The target is the HNH endonuclease signature motif containing protein.

Target sequence: MSKKEIRQQFRNSVFKRDNFTCQVCHTQQPEELLDAHHITDRNEMPNGGYVAENGITVCKGSCHMKVEKFHISEGKEWEPNLHPDDLYKRIGSNKELAIQKSEAL

Starting binder: NTTNAQAIATMKKFKALIAFYQNRFKADPGNRAEYISHLRQMHSELFGMDENAEEDKLSASVVQQIRDLMATIRKKIKEAR

Folding the sequences together gives this model.
Amino acid sequence: MSKKEIRQQFRNSVFKRDNFTCQVCHTQQPEELLDAHHITDRNEMPNGGYVAENGITVCKGSCHMKVEKFHISEGKEWEPNLHPDDLYKRIGSNKELAIQKSEAL
Amino acid sequence: NTTNAQAIATMKKFKALIAFYQNRFKADPGNRAEYISHLRQMHSELFGMDENAEEDKLSASVVQQIRDLMATIRKKIKEAR
Repeated sequence: MSKKEIRQQFRNSVFKRDNFTCQVCHTQQPEELLDAHHITDRNEMPNGGYVAENGITVCKGSCHMKVEKFHISEGKEWEPNLHPDDLYKRIGSNKELAIQKSEAL
Repeated sequence: NTTNAQAIATMKKFKALIAFYQNRFKADPGNRAEYISHLRQMHSELFGMDENAEEDKLSASVVQQIRDLMATIRKKIKEAR
């Protein structure tokens, strides 16, 4: 599978699992208004972490910026209930599972 | 598929956007998170272009330009933090 196909499958799997619904504001959106956010940052994951177990659906813009706060601050700051651990729990995953799945890419 | 010409055009657009968001951050430090967020998004797109480079048959010169711009962006993120 090409890297393009892996990234496309990542987005598709994340949005389908989440029923195209932002997991921050809980609003269903057209795909064009959604991002598949990496819960653990791409440069910290095997093969970039393009697995649904490491992805969460968020609205582009405000909601995405809220979950990005942890990465932007290098782990020093986050919105209440939007720490990576909270995000993993919300999608029924965890970092260890995401790593394991990412290694199989 | 991204061609060499499309990659060059994208990098030119991103260089202009980087200057725009950097000026907004300089004018108002409250824009730091916005600036870093846009820098990270552009880096992610360039990273995807680099990952696809062999399949897309991008020239070595274009690939090096992509990687140089990514390095510039990482430096700007570090400076903004």

All structures and binding outcomes here are computed rather than measured.

## Candidate 1: positions 47 and 52

The binder changes phenylalanine 47 to glutamine and asparagine 52 to aspartate, both in its second helix. Phe47 rests against target Arg42, while Asn52 touches target Lys4 and hydrogen-bonds to Arg7. Is predicted binding worse than at the start?

Result: No, it's better, and this becomes the template, the best design so far and the base for further changes. Gln47 only grazes target Arg42 and Asn43. Asp52 keeps the Lys4 contact and forms a salt bridge with Arg7. That charge pairing may help, though neither change is tested alone.

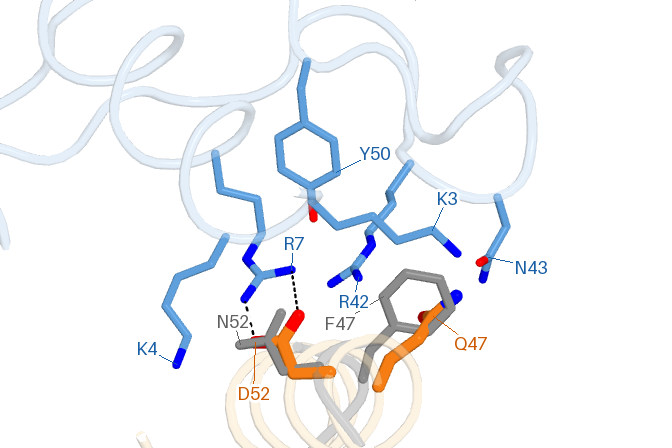
Phenylalanine 47 to glutamine and asparagine 52 to aspartate near target Lys4, Arg7, Arg42 and Asn43, with old side chains gray, new ones orange and target residues blue. Each close-up shows one of several predicted models, with close polar atoms joined by dashes; a bond that most other predictions lack is treated as absent in the text.

## Candidate 2: positions 51 and 55

The same helix takes glutamate 51 to asparagine and glutamate 55 to glutamine. Glu51 touches target Lys3 and salt-bridges Arg7, while Glu55 brushes target Ser2. Is that a gain, a loss or neutral for binding?

Result: A large predicted loss, so the template stays. The binder cannot be placed reliably on the target. Removing negative charges beside a positive patch is a plausible cause.

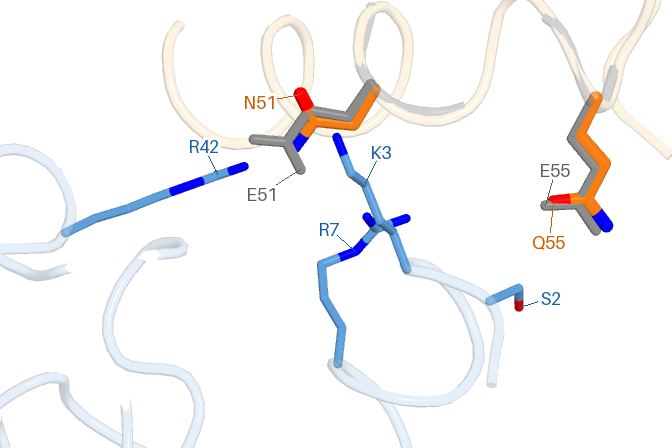
Glutamate 51 to asparagine and glutamate 55 to glutamine, overlaid on the template's pose near target Ser2, Lys3 and Arg7.

## Candidate 3: position 36

Binder Ile36, in the second helix, nestles against target Ile72. True or false: changing isoleucine 36 to tyrosine favors binding?

Result: False; predicted binding is far worse, and Ile36 stays. No dependable bound arrangement emerges. Tyrosine's large ring may not fit where a compact hydrophobic side chain does.

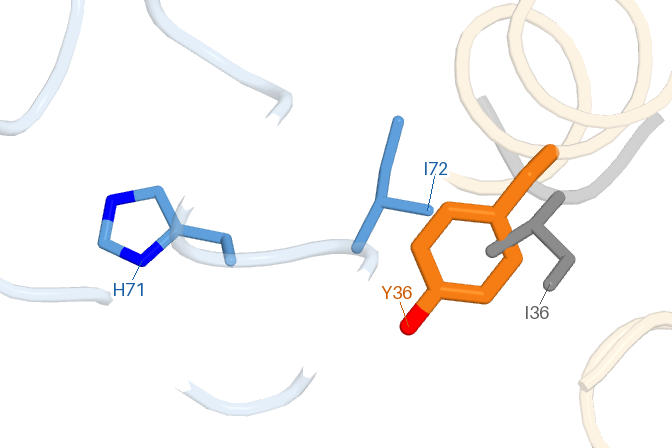
Isoleucine 36 to tyrosine beside target His71 and Ile72.

## Candidate 4: position 48

Binder Gly48, in the second helix, scarcely reaches target Arg7. Does changing glycine 48 to asparagine make binding worse?

Result: No, it's predicted to be far better, and Asn48 joins the template. It lies against target Arg7 and hydrogen-bonds to both Arg7 and Arg42, while binder Gln47 gains a hydrogen bond to target Asn43. The amide probably fills a gap with a partner for both arginines.

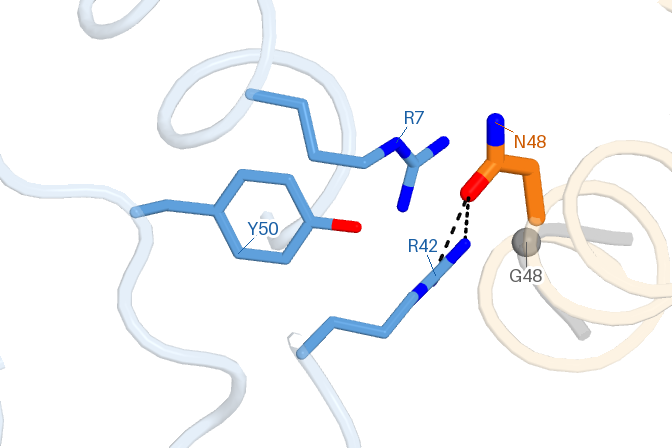
Glycine 48 to asparagine near target Arg7, Arg42 and Tyr50.

## Candidate 5: positions 51 and 81

The changes are glutamate 51 to phenylalanine and, at the binder's tail, arginine 81 to lysine. Glu51 touches target Lys3 and now salt-bridges both Arg7 and Arg42. Arg81 pairs with target Glu74 and hydrogen-bonds to the backbone of His71 and Ile72. Gain, loss or neutral?

Result: A large predicted loss, and neither change is kept. Phe51 contacts target Lys3, Ile6, Arg7 and Tyr50 but cannot form salt bridges. Lys81 holds Glu74 but loses the backbone bonds, and binder Ser37, Ser44 and Gln47 also lose contacts. Extra packing apparently cannot replace the polar links, though either change could be responsible.

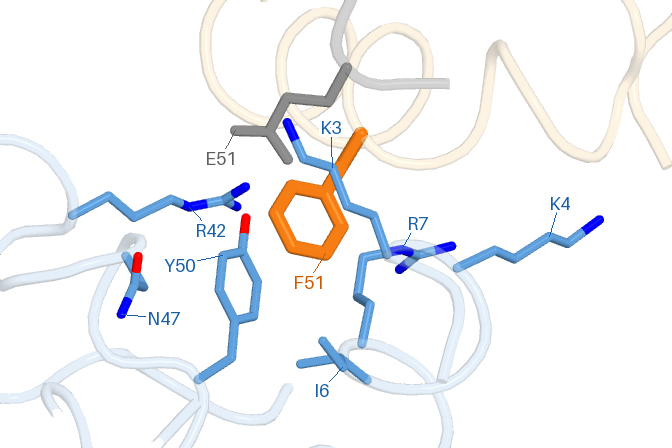
Glutamate 51 to phenylalanine among target Lys3, Ile6, Arg7, Arg42 and Tyr50.

## Candidate 6: position 33

Early in the second helix, binder Ala33 skims target Met65 and Ile72. True or false: changing alanine 33 to aspartate favors binding?

Result: True, as predicted here, and Asp33 enters the template. It settles against target Ile72 but also sits near the like charge of Glu77, so the contacts don't clearly explain the gain.

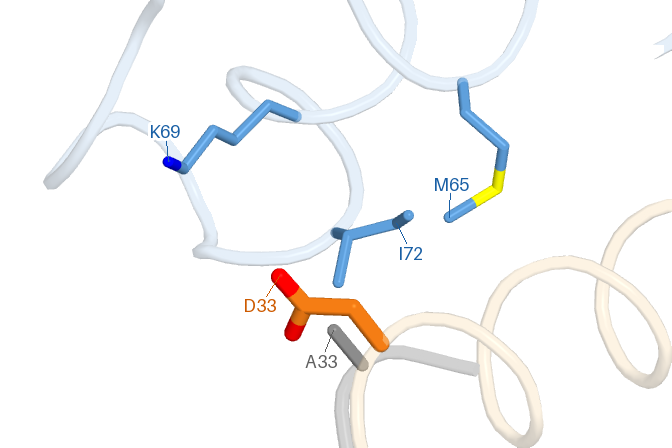
Alanine 33 to aspartate near target Met65, Lys69 and Ile72.

## Candidate 7: position 44

Midway along that helix, binder Ser44 hydrogen-bonds to target Arg42, including through a backbone contact. Does changing serine 44 to aspartate make binding worse?

Result: No, the predictions are comparable, and Ser44 stays. Asp44 keeps the backbone bond and forms a salt bridge with Arg42. At this spot, charge seems to add little over a neutral hydrogen bond.

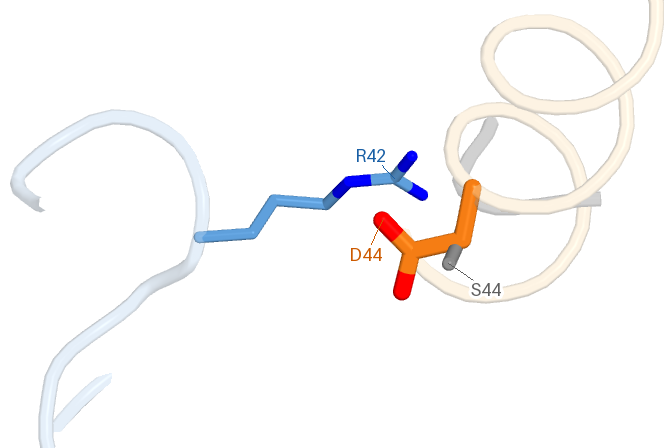
Serine 44 to aspartate beside target Arg42.

## Candidate 8: position 52

Binder Asp52 leans on target Lys4 and salt-bridges Arg7. Is changing aspartate 52 to glycine a gain, a loss or neutral?

Result: A predicted loss, so Asp52 remains. Gly52 makes no lasting target contact, although binder Ser37 and Arg40 gain contacts with target Glu68. The missing salt bridge is the likely cost, and glycine may also loosen the helix.

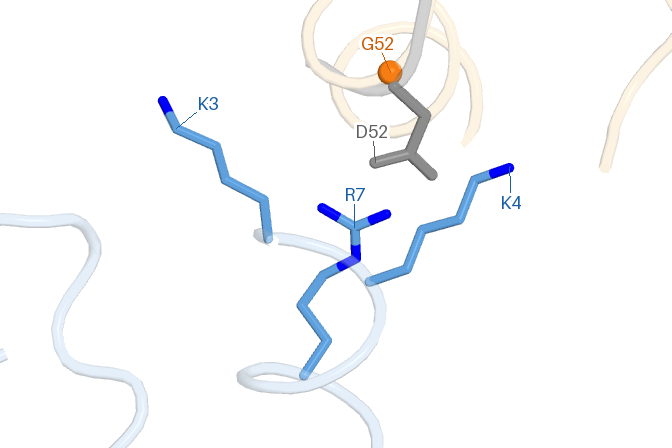
Aspartate 52 to glycine near target Lys3, Lys4 and Arg7.

## Candidate 9: positions 34 and 40

The binder's second helix takes glutamate 34 to isoleucine and arginine 40 to threonine. Glu34 grazes target Met65, while Arg40 salt-bridges target Asp41 and Glu68 and rests on His71. True or false: this pair favors binding?

Result: False; computed binding is far worse, and both are dropped. Ile34 has no stable target contact, and Thr40 merely touches Glu68. Binder Asn48 also loses its hydrogen bond to target Arg7. The broken salt bridges are a likely cause, but this candidate doesn't separate the changes.

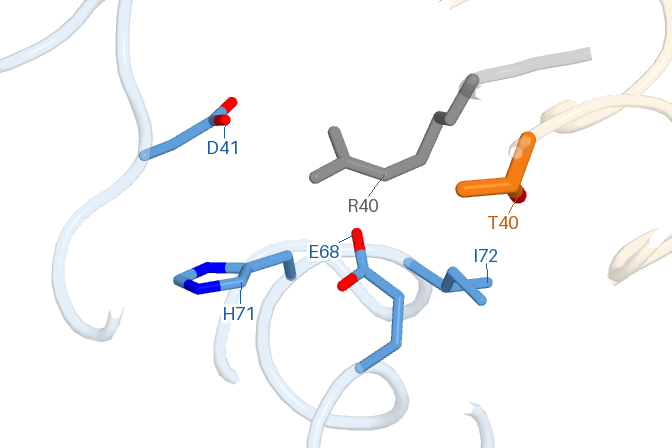
Arginine 40 to threonine near target Asp41, Glu68 and His71.

## Candidate 10: position 43

Binder His43, in the second helix, only just meets target Asn43. Does changing histidine 43 to serine make binding worse?

Result: No, predicted binding is about the same, and the template stands. Ser43 makes no persistent target contact, suggesting that histidine's light touch contributes little.

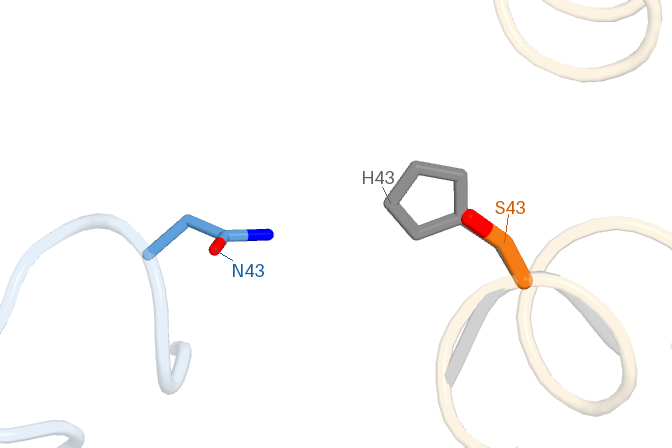
Histidine 43 to serine beside target Asn43.

## Candidate 11: positions 44 and 48

This candidate combines serine 44 to aspartate with asparagine 48 to aspartate. Ser44 hydrogen-bonds to target Arg42, and Asn48 to target Arg7 and Arg42. Gain, loss or neutral?

Result: Neutral in the prediction, so neither is adopted. Both aspartates salt-bridge Arg42, and Asp48 also pairs with Arg7. The cost of shedding water or crowding negative charges may offset the added attraction.

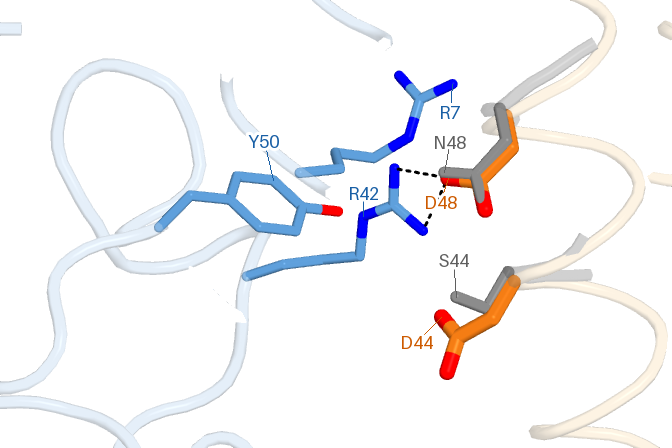
Serine 44 to aspartate and asparagine 48 to aspartate near target Arg7 and Arg42.

## Candidate 12: position 40

Binder Arg40 links target Asp41 and Glu68 while touching His71. True or false: changing arginine 40 to methionine favors binding?

Result: False; binding is expected to be far worse, and Arg40 stays. Met40 lies against target His64, Met65, Glu68 and Ile72, but the salt bridges vanish and contacts shift elsewhere. Together with the threonine candidate, this suggests the position needs a long, positive side chain.

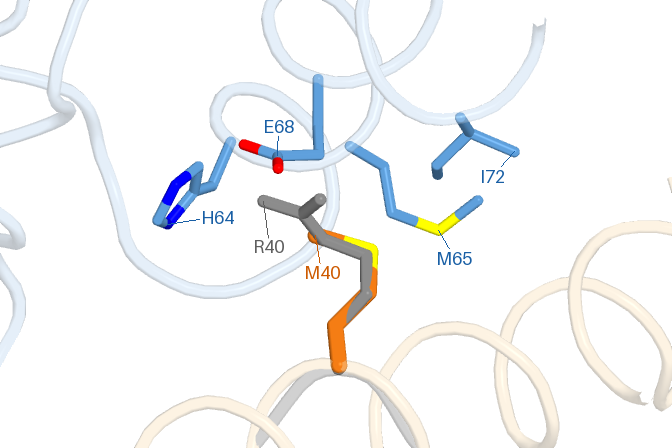
Arginine 40 to methionine near target His64, Met65, Glu68 and Ile72, with the old binder overlaid on the new pose.

## Candidate 13: position 36

Binder Ile36 still sits against target Ile72. Does changing isoleucine 36 to histidine make binding worse?

Result: Yes, it's predicted to be worse, and the change is dropped. His36 keeps the Ile72 contact, but binder Asp33 loses its own, and binder Arg81 releases the backbone of target His71 and Ile72. As with tyrosine, a more polar ring may fit poorly here and disturb nearby contacts.

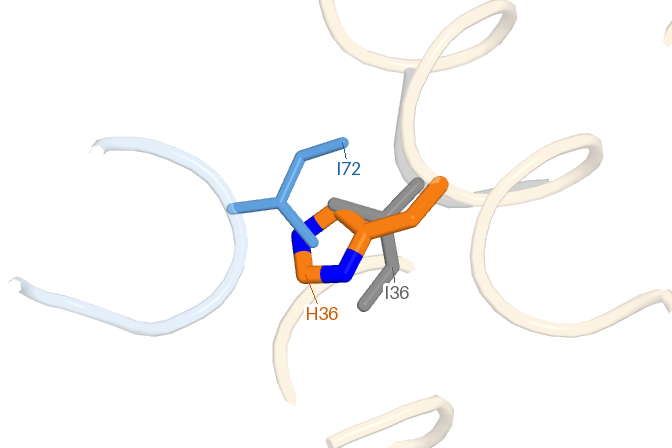
Isoleucine 36 to histidine beside target Ile72.

## Candidate 14: positions 37 and 45

The binder's second helix takes serine 37 to phenylalanine and glutamate 45 to aspartate. Ser37 touches target Met65, while Glu45 has no regular target partner. Gain, loss or neutral?

Result: A predicted gain, and both changes join the template. Phe37 spreads across target His64, Met65, Glu68 and Ile72, while Asp45 remains unengaged. The ring's broader packing is the likelier explanation, though no candidate isolates it.

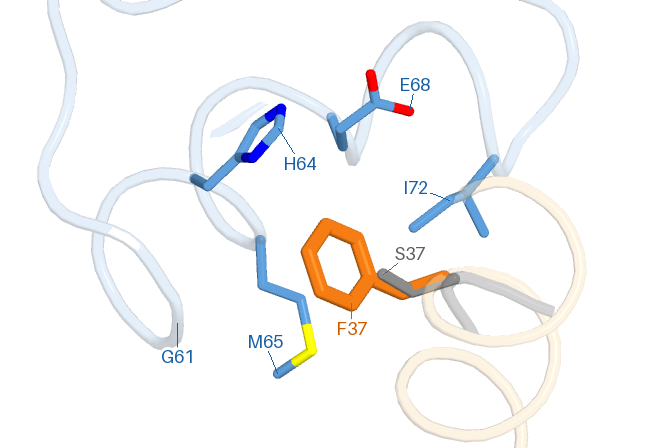
Serine 37 to phenylalanine among target His64, Met65, Glu68 and Ile72.

## Candidate 15: positions 43 and 75

The binder changes histidine 43 to leucine and, in its third helix, lysine 75 to alanine. Neither old residue consistently contacts the target in this template. True or false: the pair favors binding?

Result: False; predicted binding is essentially unaffected, and the template stays. Neither replacement engages the target either, which probably explains the tie.

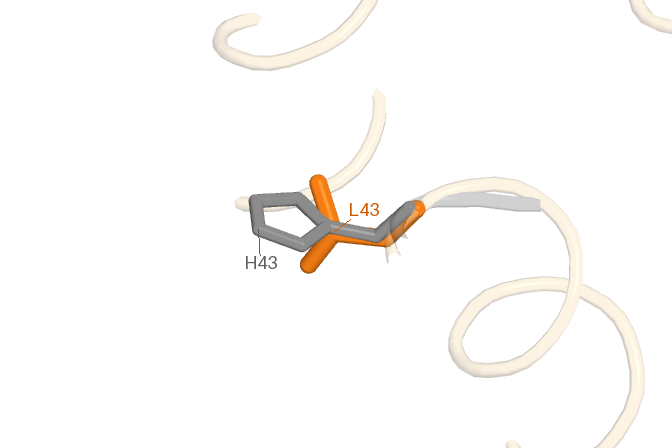
Histidine 43 to leucine, with no target residue close enough to draw.

## Candidate 16: position 75

Binder Lys75 has no steady partner on the target. Does changing lysine 75 to alanine on its own make binding worse?

Result: No, computed binding is comparable, and Lys75 remains. Ala75 also finds no partner, consistent with a position outside the interface.

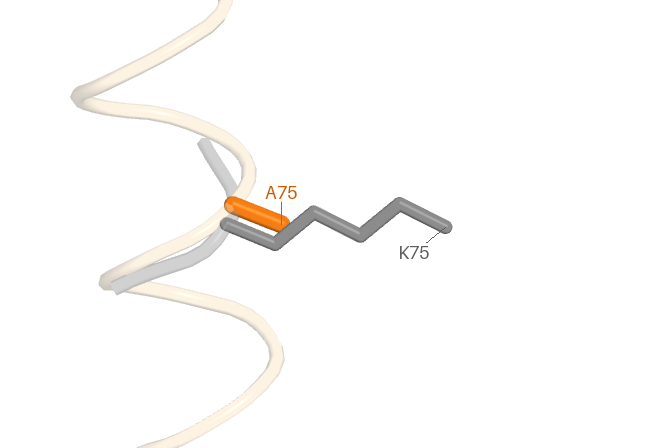
Lysine 75 to alanine, with no target residue near enough to show.

## What this target wants

The best design overall is candidate 14, predicted to bind far better than the start, with a confidently modelled interface. It carries Asp33, Phe37, Asp45, Gln47, Asn48 and Asp52.

Final binder: NTTNAQAIATMKKFKALIAFYQNRFKADPGNRDEYIFHLRQMHSDLQNMDEDAEEDKLSASVVQQIRDLMATIRKKIKEAR

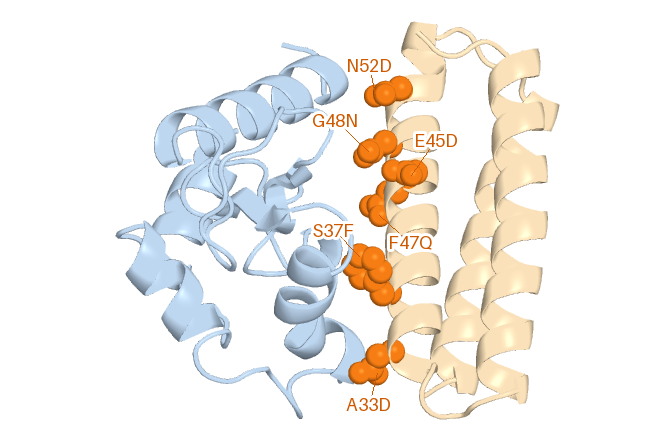
The final complex, with the target pale blue, the binder pale orange and side chains that differ from the start as orange spheres.

The predictions favor a second helix that matches two different target patches. Facing the target's positive Lys3, Lys4, Arg7 and Arg42, they favor acidic side chains at binder positions 51 and 52, accompanied by Asp56, which pairs with target Lys4. Small hydrogen-bonding residues suit positions 44 and 48, with no evident benefit from making them acidic.

At the other patch, they favor arginine at binder position 40 to reach target Asp41 and Glu68, and isoleucine at 36 against target Ile72. Aspartate is preferred to alanine at 33, for unclear reasons, and a broad hydrophobic ring probably helps at 37. Binder Arg81 ties the tail to target Glu74 and the nearby backbone, while positions 43 and 75 tolerate the replacements tried.

The predictions argue against polar rings at 36, glycine at 48 or 52, and trading the salt bridges at 40, and probably 51, for hydrophobic packing.